The surface this binder covered was mostly helical: a spread of leucine, valine, alanine and phenylalanine side chains, broken by serines and bordered by loops whose backbone offered hydrogen bonds. It belonged to an HTH arsR-type domain-containing protein from Pseudonocardia.

Target sequence: MHAPTRLSLLSLLSATDRIEFGLLRDGLALSDSALSKQLGILEEAGLVALERDGVGRGKRVRVRMTDSGRRTFDDHVAALQAIVRRGAPGPPSQSTSAS

The starting design, a 94-residue minibinder: MSRRERRRRRRRKRRIKRKLKLFKRQIPVIAKHRGIPDEIKEKIISIVEEAMEEVDKAEEVNVVEIIQKLESKFEKFGSLGKYLTTLAIVLLLN

Folding the sequences together gives this model.
Amino acid sequence: MHAPTRLSLLSLLSATDRIEFGLLRDGLALSDSALSKQLGILEEAGLVALERDGVGRGKRVRVRMTDSGRRTFDDHVAALQAIVRRGAPGPPSQSTSAS
Amino acid sequence: MSRRERRRRRRRKRRIKRKLKLFKRQIPVIAKHRGIPDEIKEKIISIVEEAMEEVDKAEEVNVVEIIQKLESKFEKFGSLGKYLTTLAIVLLLN
């Protein structure tokens, strides 16, 4: 799983604020297990919150960005916007192929 | 132009197209959640599809220029346009 996937997830959350798991999955073109894994990482980092409605299997899950997640996302976006304004290509991490 | 350079250009185009396709996939989700009228949603999708066609036809693509063009076309949607530009920046630069 890539850090770019988690950033894309936060970006969609910033545009939707709170969204059902299924819609988030569809928008990211991820499997249930892949999305669950990414959300677990983000939740552990305090960047998102999972809201579970009901008990047992089949309960709905909604996802929202926390205040900490919003601040973290906004800081990263500002850095990316600076790159776009200067005309430079994207962050160097992609050119290293280290992933 | 070298064989290595041609491969790099093709790989860049495929990557950008994939990201634009993901961006397009997210527009209906955003529109549903924010209550965006279908007419506006379709205009936004059309702008993204146009960008994808331009990538297909171009010999060489510049991701920053693509973003700047999208930003310009989204400007008429006000604050929604700013969210869309942010989403495009995130998807295309990562």

All structures and binding changes described here were computed predictions, not experimental observations. Each step mutated the running best binder, initially this design, which met the target through helices 1, 3 and 4.

Step 1 was Arg25→Met/Asn94→Trp, and the predicted call was far worse. Methionine still touched target Ala29 but lacked arginine's hydrogen bond to the backbone of target Asp26. Tryptophan extended the binder's tail contact from target Pro4 to Leu7 and Leu80, so broader contact there was not enough to make the pair work.

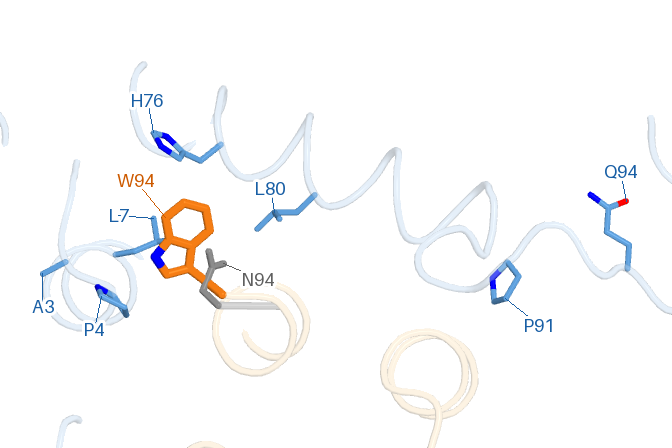
Asn94→Trp, with the old side chain gray, the new one orange, and target residues including Pro4, Leu7 and Leu80 blue. Here and below, any dashes link polar atoms that lie close in one sampled model; some don't hold up in repeat predictions, and the text doesn't count them.

With Gln26→Thr/Ile30→Arg/His33→Gln/Leu93→Ala in step 2, the modelled association deteriorated sharply. The original residues had hydrogen-bonded to the target backbone and rested against target Leu12, Ala15 and Leu80. The variant could not be placed reliably, leaving its contacts unknown.

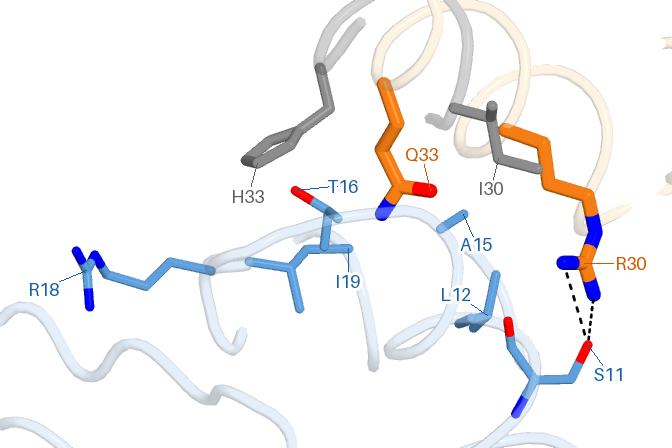
Ile30→Arg and His33→Gln near target Leu12, Ala15, Thr16 and Arg18.

In step 3's Arg25→Asn variant, predicted binding was weaker than in the running best. Asparagine only grazed target Gly27 and Ala29, and the hydrogen bond to Asp26 disappeared. Together with the methionine variant, this suggested that the position needed both reach and a hydrogen-bond donor.

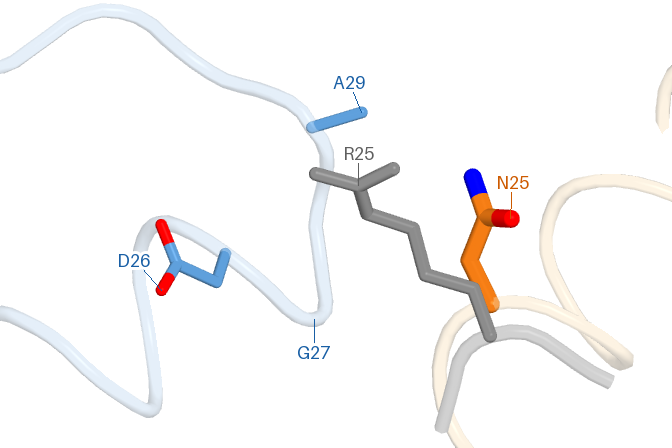
Arg25→Asn beside target Asp26, Gly27 and Ala29.

For step 4, Lys32→Met/Thr86→Leu/Ile89→Phe/Asn94→Met, the computed call was far worse. Binder Thr86 had sat against target Phe73 and Val77, and binder Ile89 against Leu80 and Val84. Larger side chains may have crowded that face, but no dependable structure emerged to show it.

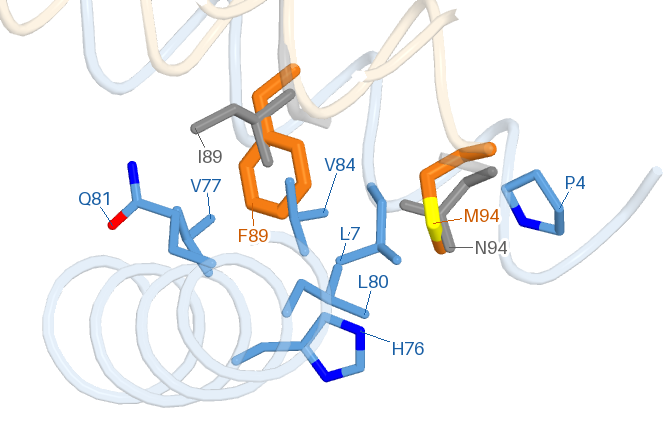
Asn94→Met and Ile89→Phe with target Pro4, Leu7, Leu80 and Val84.

With Val29→Lys in step 5, the predicted association fell off steeply. Valine had nestled against target Leu23, whereas the lysine variant had no trustworthy placement. A long, charged side chain probably suited this nonpolar contact poorly, since burying a charge strips away its water.

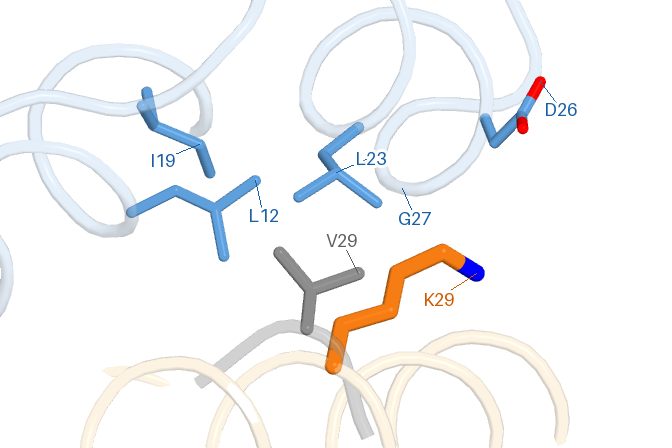
Val29→Lys near target Leu12, Ile19 and Leu23.

In step 6's His33→Asn variant, modelled binding was stronger, making it the running best. Asparagine kept histidine's contact with target Thr16 and its hydrogen bond to the Arg18 backbone, but gave up the Thr16 hydrogen bond and the Ile19 contact. Those losses did not explain a gain; perhaps a smaller side chain fitted the loop more comfortably.

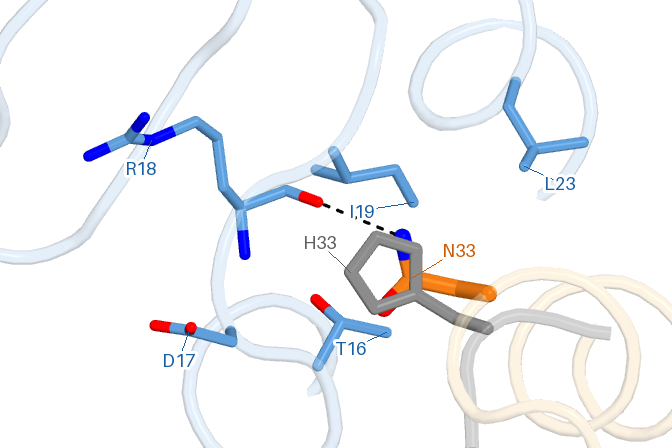
His33→Asn beside target Thr16, Arg18 and Ile19.

Step 7, Arg34→Gln/Ile89→Asn, drew a prediction of far worse. Glutamine touched target Thr16 in place of arginine's hydrogen bond to the Ala15 backbone. Asparagine merely brushed target Leu80 and Val84, greasy residues that isoleucine had covered. Either loss could have mattered.

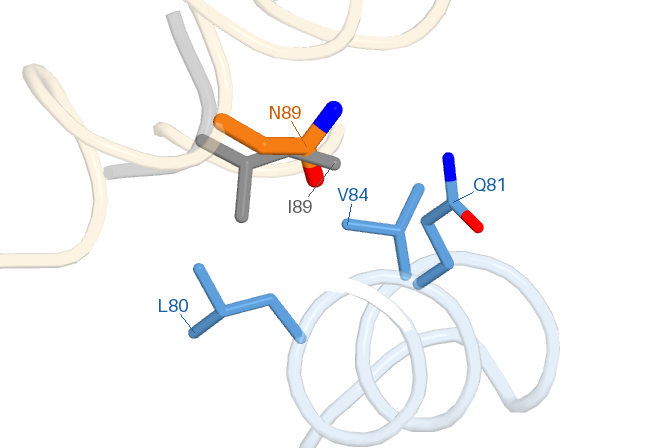
Ile89→Asn facing target Leu80, Gln81 and Val84.

With Arg15→Ile in step 8, the computed association seemed to hold. Neither side chain made lasting contact with the target, which likely explained why removing a charge mattered so little. The mutation was not kept.

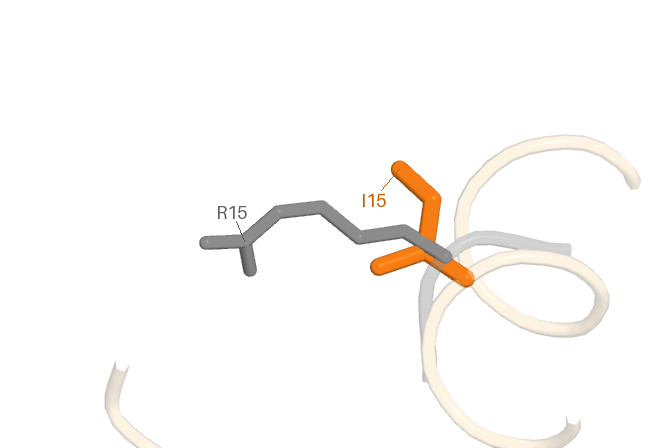
Arg15→Ile, with no target residue near enough to draw.

In step 9's Gln26→Lys/Asn33→Gln/Glu65→Lys/Val90→Ile variant, expected binding was much weaker than in the running best. Binder Lys26 still hydrogen-bonded to target Gly27 but left Leu12, Gln33 shifted from target Thr16 to Ile19 and Leu23, and Ile90 lost target Ser11. Position 65 stayed off the interface. Binder Arg25 also lost its hydrogen bond, so the blame could not be localized.

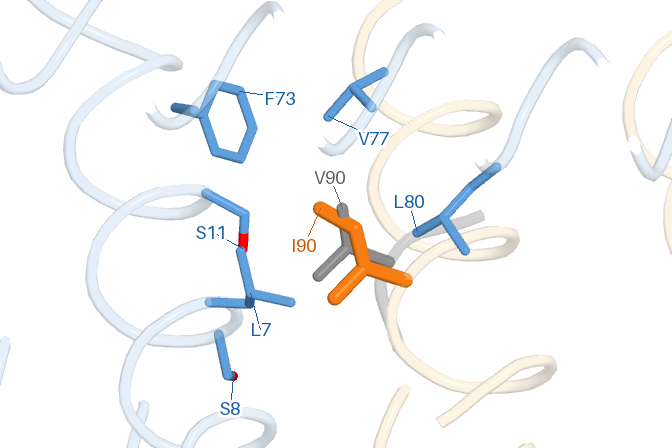
Val90→Ile among target Leu7, Ser11 and Phe73.

Step 10 was Gln26→Ile/Asn33→Arg, and the predicted call was far worse. Arginine preserved asparagine's contacts with the target loop. Isoleucine lay against target Leu12 and Leu28 but could not make glutamine's hydrogen bond to Gly27, a plausible cost, though arginine's bulk may also have contributed.

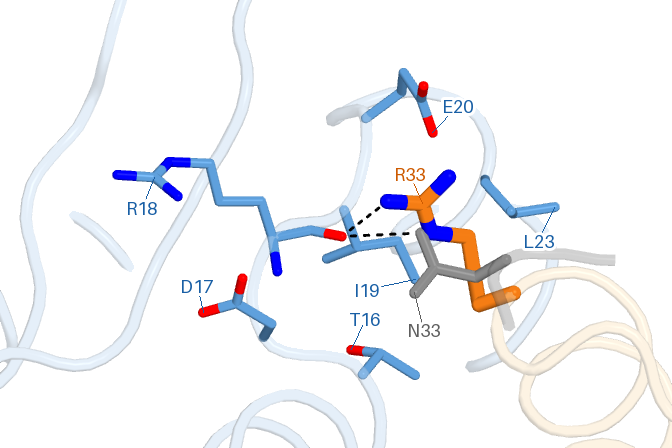
Asn33→Arg beside target Thr16, Arg18 and Ile19.

With Ile30→Val/Val63→Pro/Tyr83→His/Asn94→Val in step 11, the modelled association improved, and all four mutations were carried forward. Binder Val30 kept target Ala15 while trading Leu12 for Thr16. Binder His83 kept target Ala15 but released Ser14, and Pro63 made no stable contact. Binder Val94 reached beyond target Pro4 to Leu7 and Leu80, a sensible nonpolar match, although no single mutation could be credited.

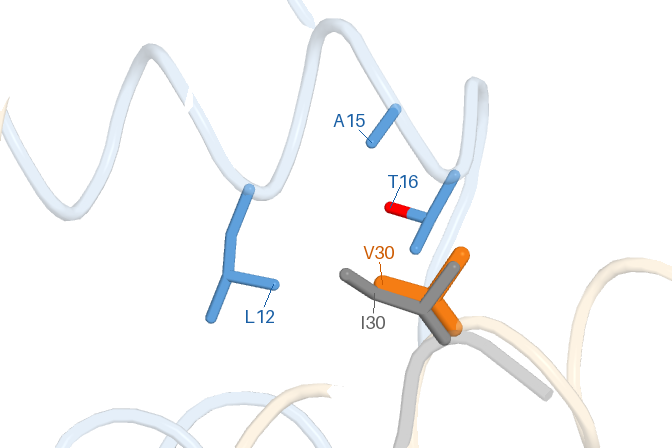
Ile30→Val near target Leu12, Ala15 and Thr16.

In step 12's Val29→Ala/Arg34→Met/Gln68→Leu/Leu93→Ala variant, predicted binding was much weaker. The alanines largely withdrew from target Leu23, Leu80 and Ile83, while methionine and leucine forfeited hydrogen bonds to the target backbone at Ala15 and Val84. A new salt bridge from binder Glu71 to target Arg85 evidently did not compensate.

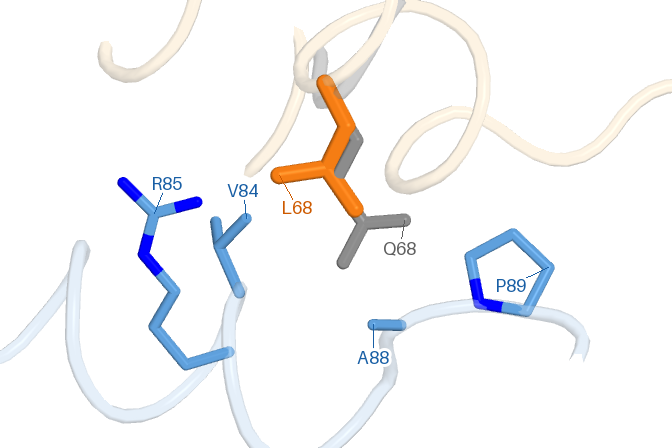
Gln68→Leu beside target Val84, Arg85 and Ala88.

For step 13, Val64→Ser, the computed call was no real difference. Serine retained valine's contacts with target Val84 and Gly87 and added a hydrogen bond to the Ala88 backbone. That bond may only have replaced one with water. Valine stayed.

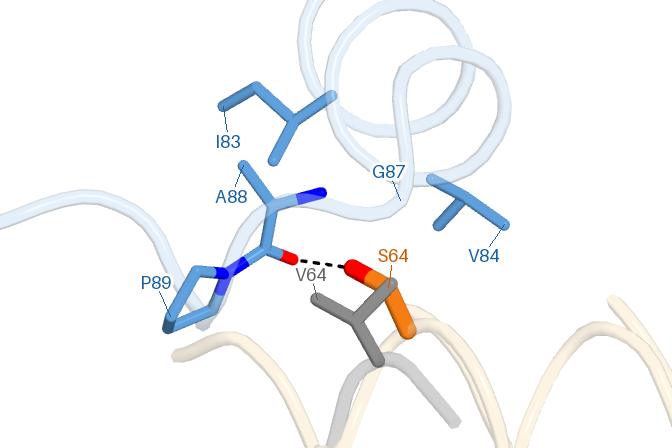
Val64→Ser near target Val84, Gly87 and Ala88.

With Val90→Ile alone in step 14, the predicted association deteriorated. Both side chains touched target Leu7, Ser8, Ser11 and Phe73, so the contacts offered no explanation. The site may have been too snug for an extra carbon.

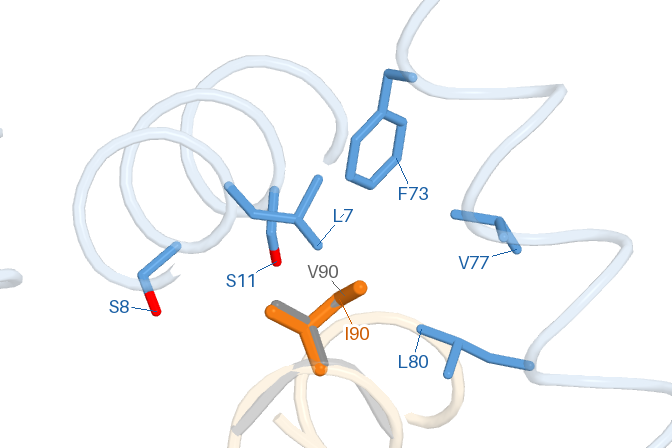
Val90→Ile surrounded by target Leu7, Ser8, Ser11 and Phe73.

In step 15's Asn33→Ser variant, modelled binding was about as strong as in the running best, which kept asparagine. Serine stayed against target Thr16 without the hydrogen bond to Arg18. Compactness therefore seemed more important than that bond, consistent with the poorer showing of histidine and of the variants containing glutamine or arginine here.

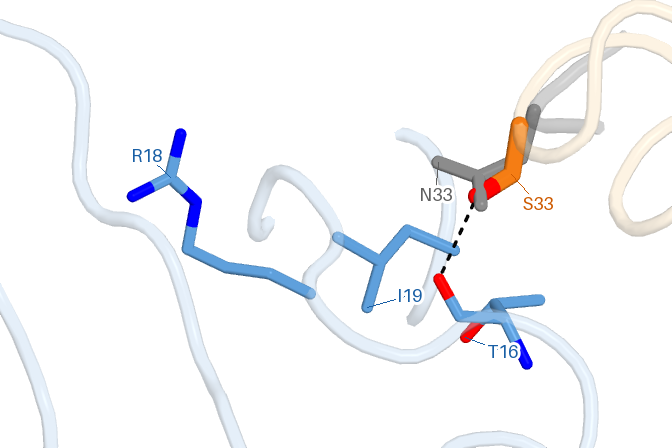
Asn33→Ser beside target Thr16, Arg18 and Ile19.

Step 16, Leu87→Met/Ile89→Met, drew a prediction of better and became the running best. Binder Met87 kept target Ser11 but let go of Leu12 and Ala15, while binder Met89 added target Gln81 to Leu80 and Val84. Flexible, unbranched methionine may have followed the surface more closely, but neither mutation was tested alone.

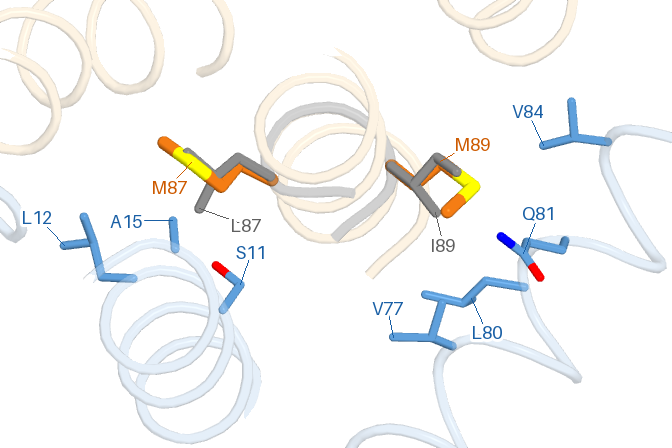
Leu87→Met and Ile89→Met with target Ser11, Leu80, Gln81 and Val84.

With Val30→Ala/Leu93→His in step 17, the computed association deteriorated. Alanine only skimmed target Ala15 and Thr16, where valine had sat closely, and histidine met target Ile83 instead of Leu80. Nearby contacts rearranged too, with binder Val94 losing target Leu7. Poorer nonpolar packing at either mutated site was a possible cause.

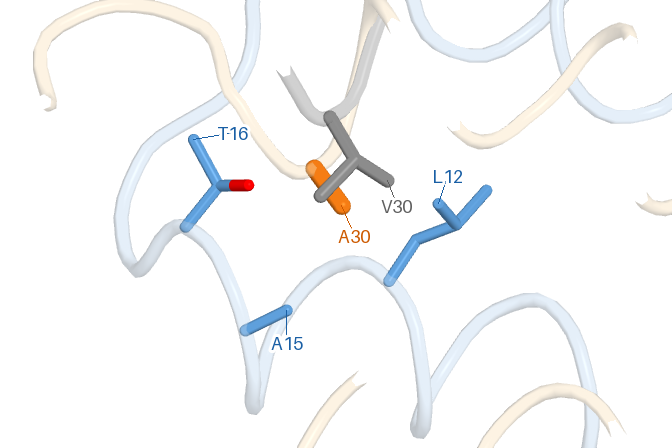
Val30→Ala near target Leu12, Ala15 and Thr16.

The overall best was the design from step 16, carrying Ile30→Val/His33→Asn/Val63→Pro/Tyr83→His/Leu87→Met/Ile89→Met/Asn94→Val. It was predicted to bind far better than the start, with a confidently modelled interface.

Its sequence: MSRRERRRRRRRKRRIKRKLKLFKRQIPVVAKNRGIPDEIKEKIISIVEEAMEEVDKAEEVNPVEIIQKLESKFEKFGSLGKHLTTMAMVLLLV

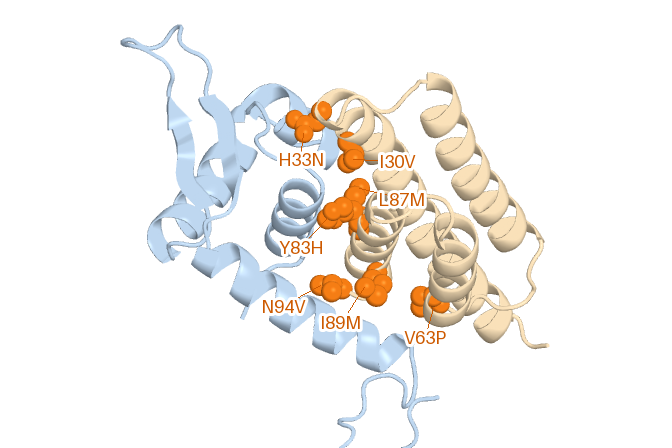
The whole final complex, with the target pale blue, the binder pale orange, and side chains that differ from the start as orange spheres.

The predictions favored a closely fitted, mostly nonpolar face on the binder's helix 4 and tail: valine at 90 against target Leu7 and Phe73 and, from combined mutations, methionines at 87 and 89, leucine at 93 and valine at 94, the last three gathered around target Leu80. On helix 1, they favored valines at 29 and 30, facing target Leu23 and Ala15, and a small polar residue at 33 beside target Thr16.

Around that core, they favored long donors reaching the target backbone: binder Arg25 to target Asp26 most clearly, and less certainly binder Gln26, Arg34 and Gln68 to target Gly27, Ala15 and Val84, respectively. The changes to avoid were lysine at 29, extra bulk at 90 and a shortened side chain at 25. Combined mutations also cautioned against large residues at 33, polar ones at 89 or 93, and trimming the nonpolar contacts to alanine.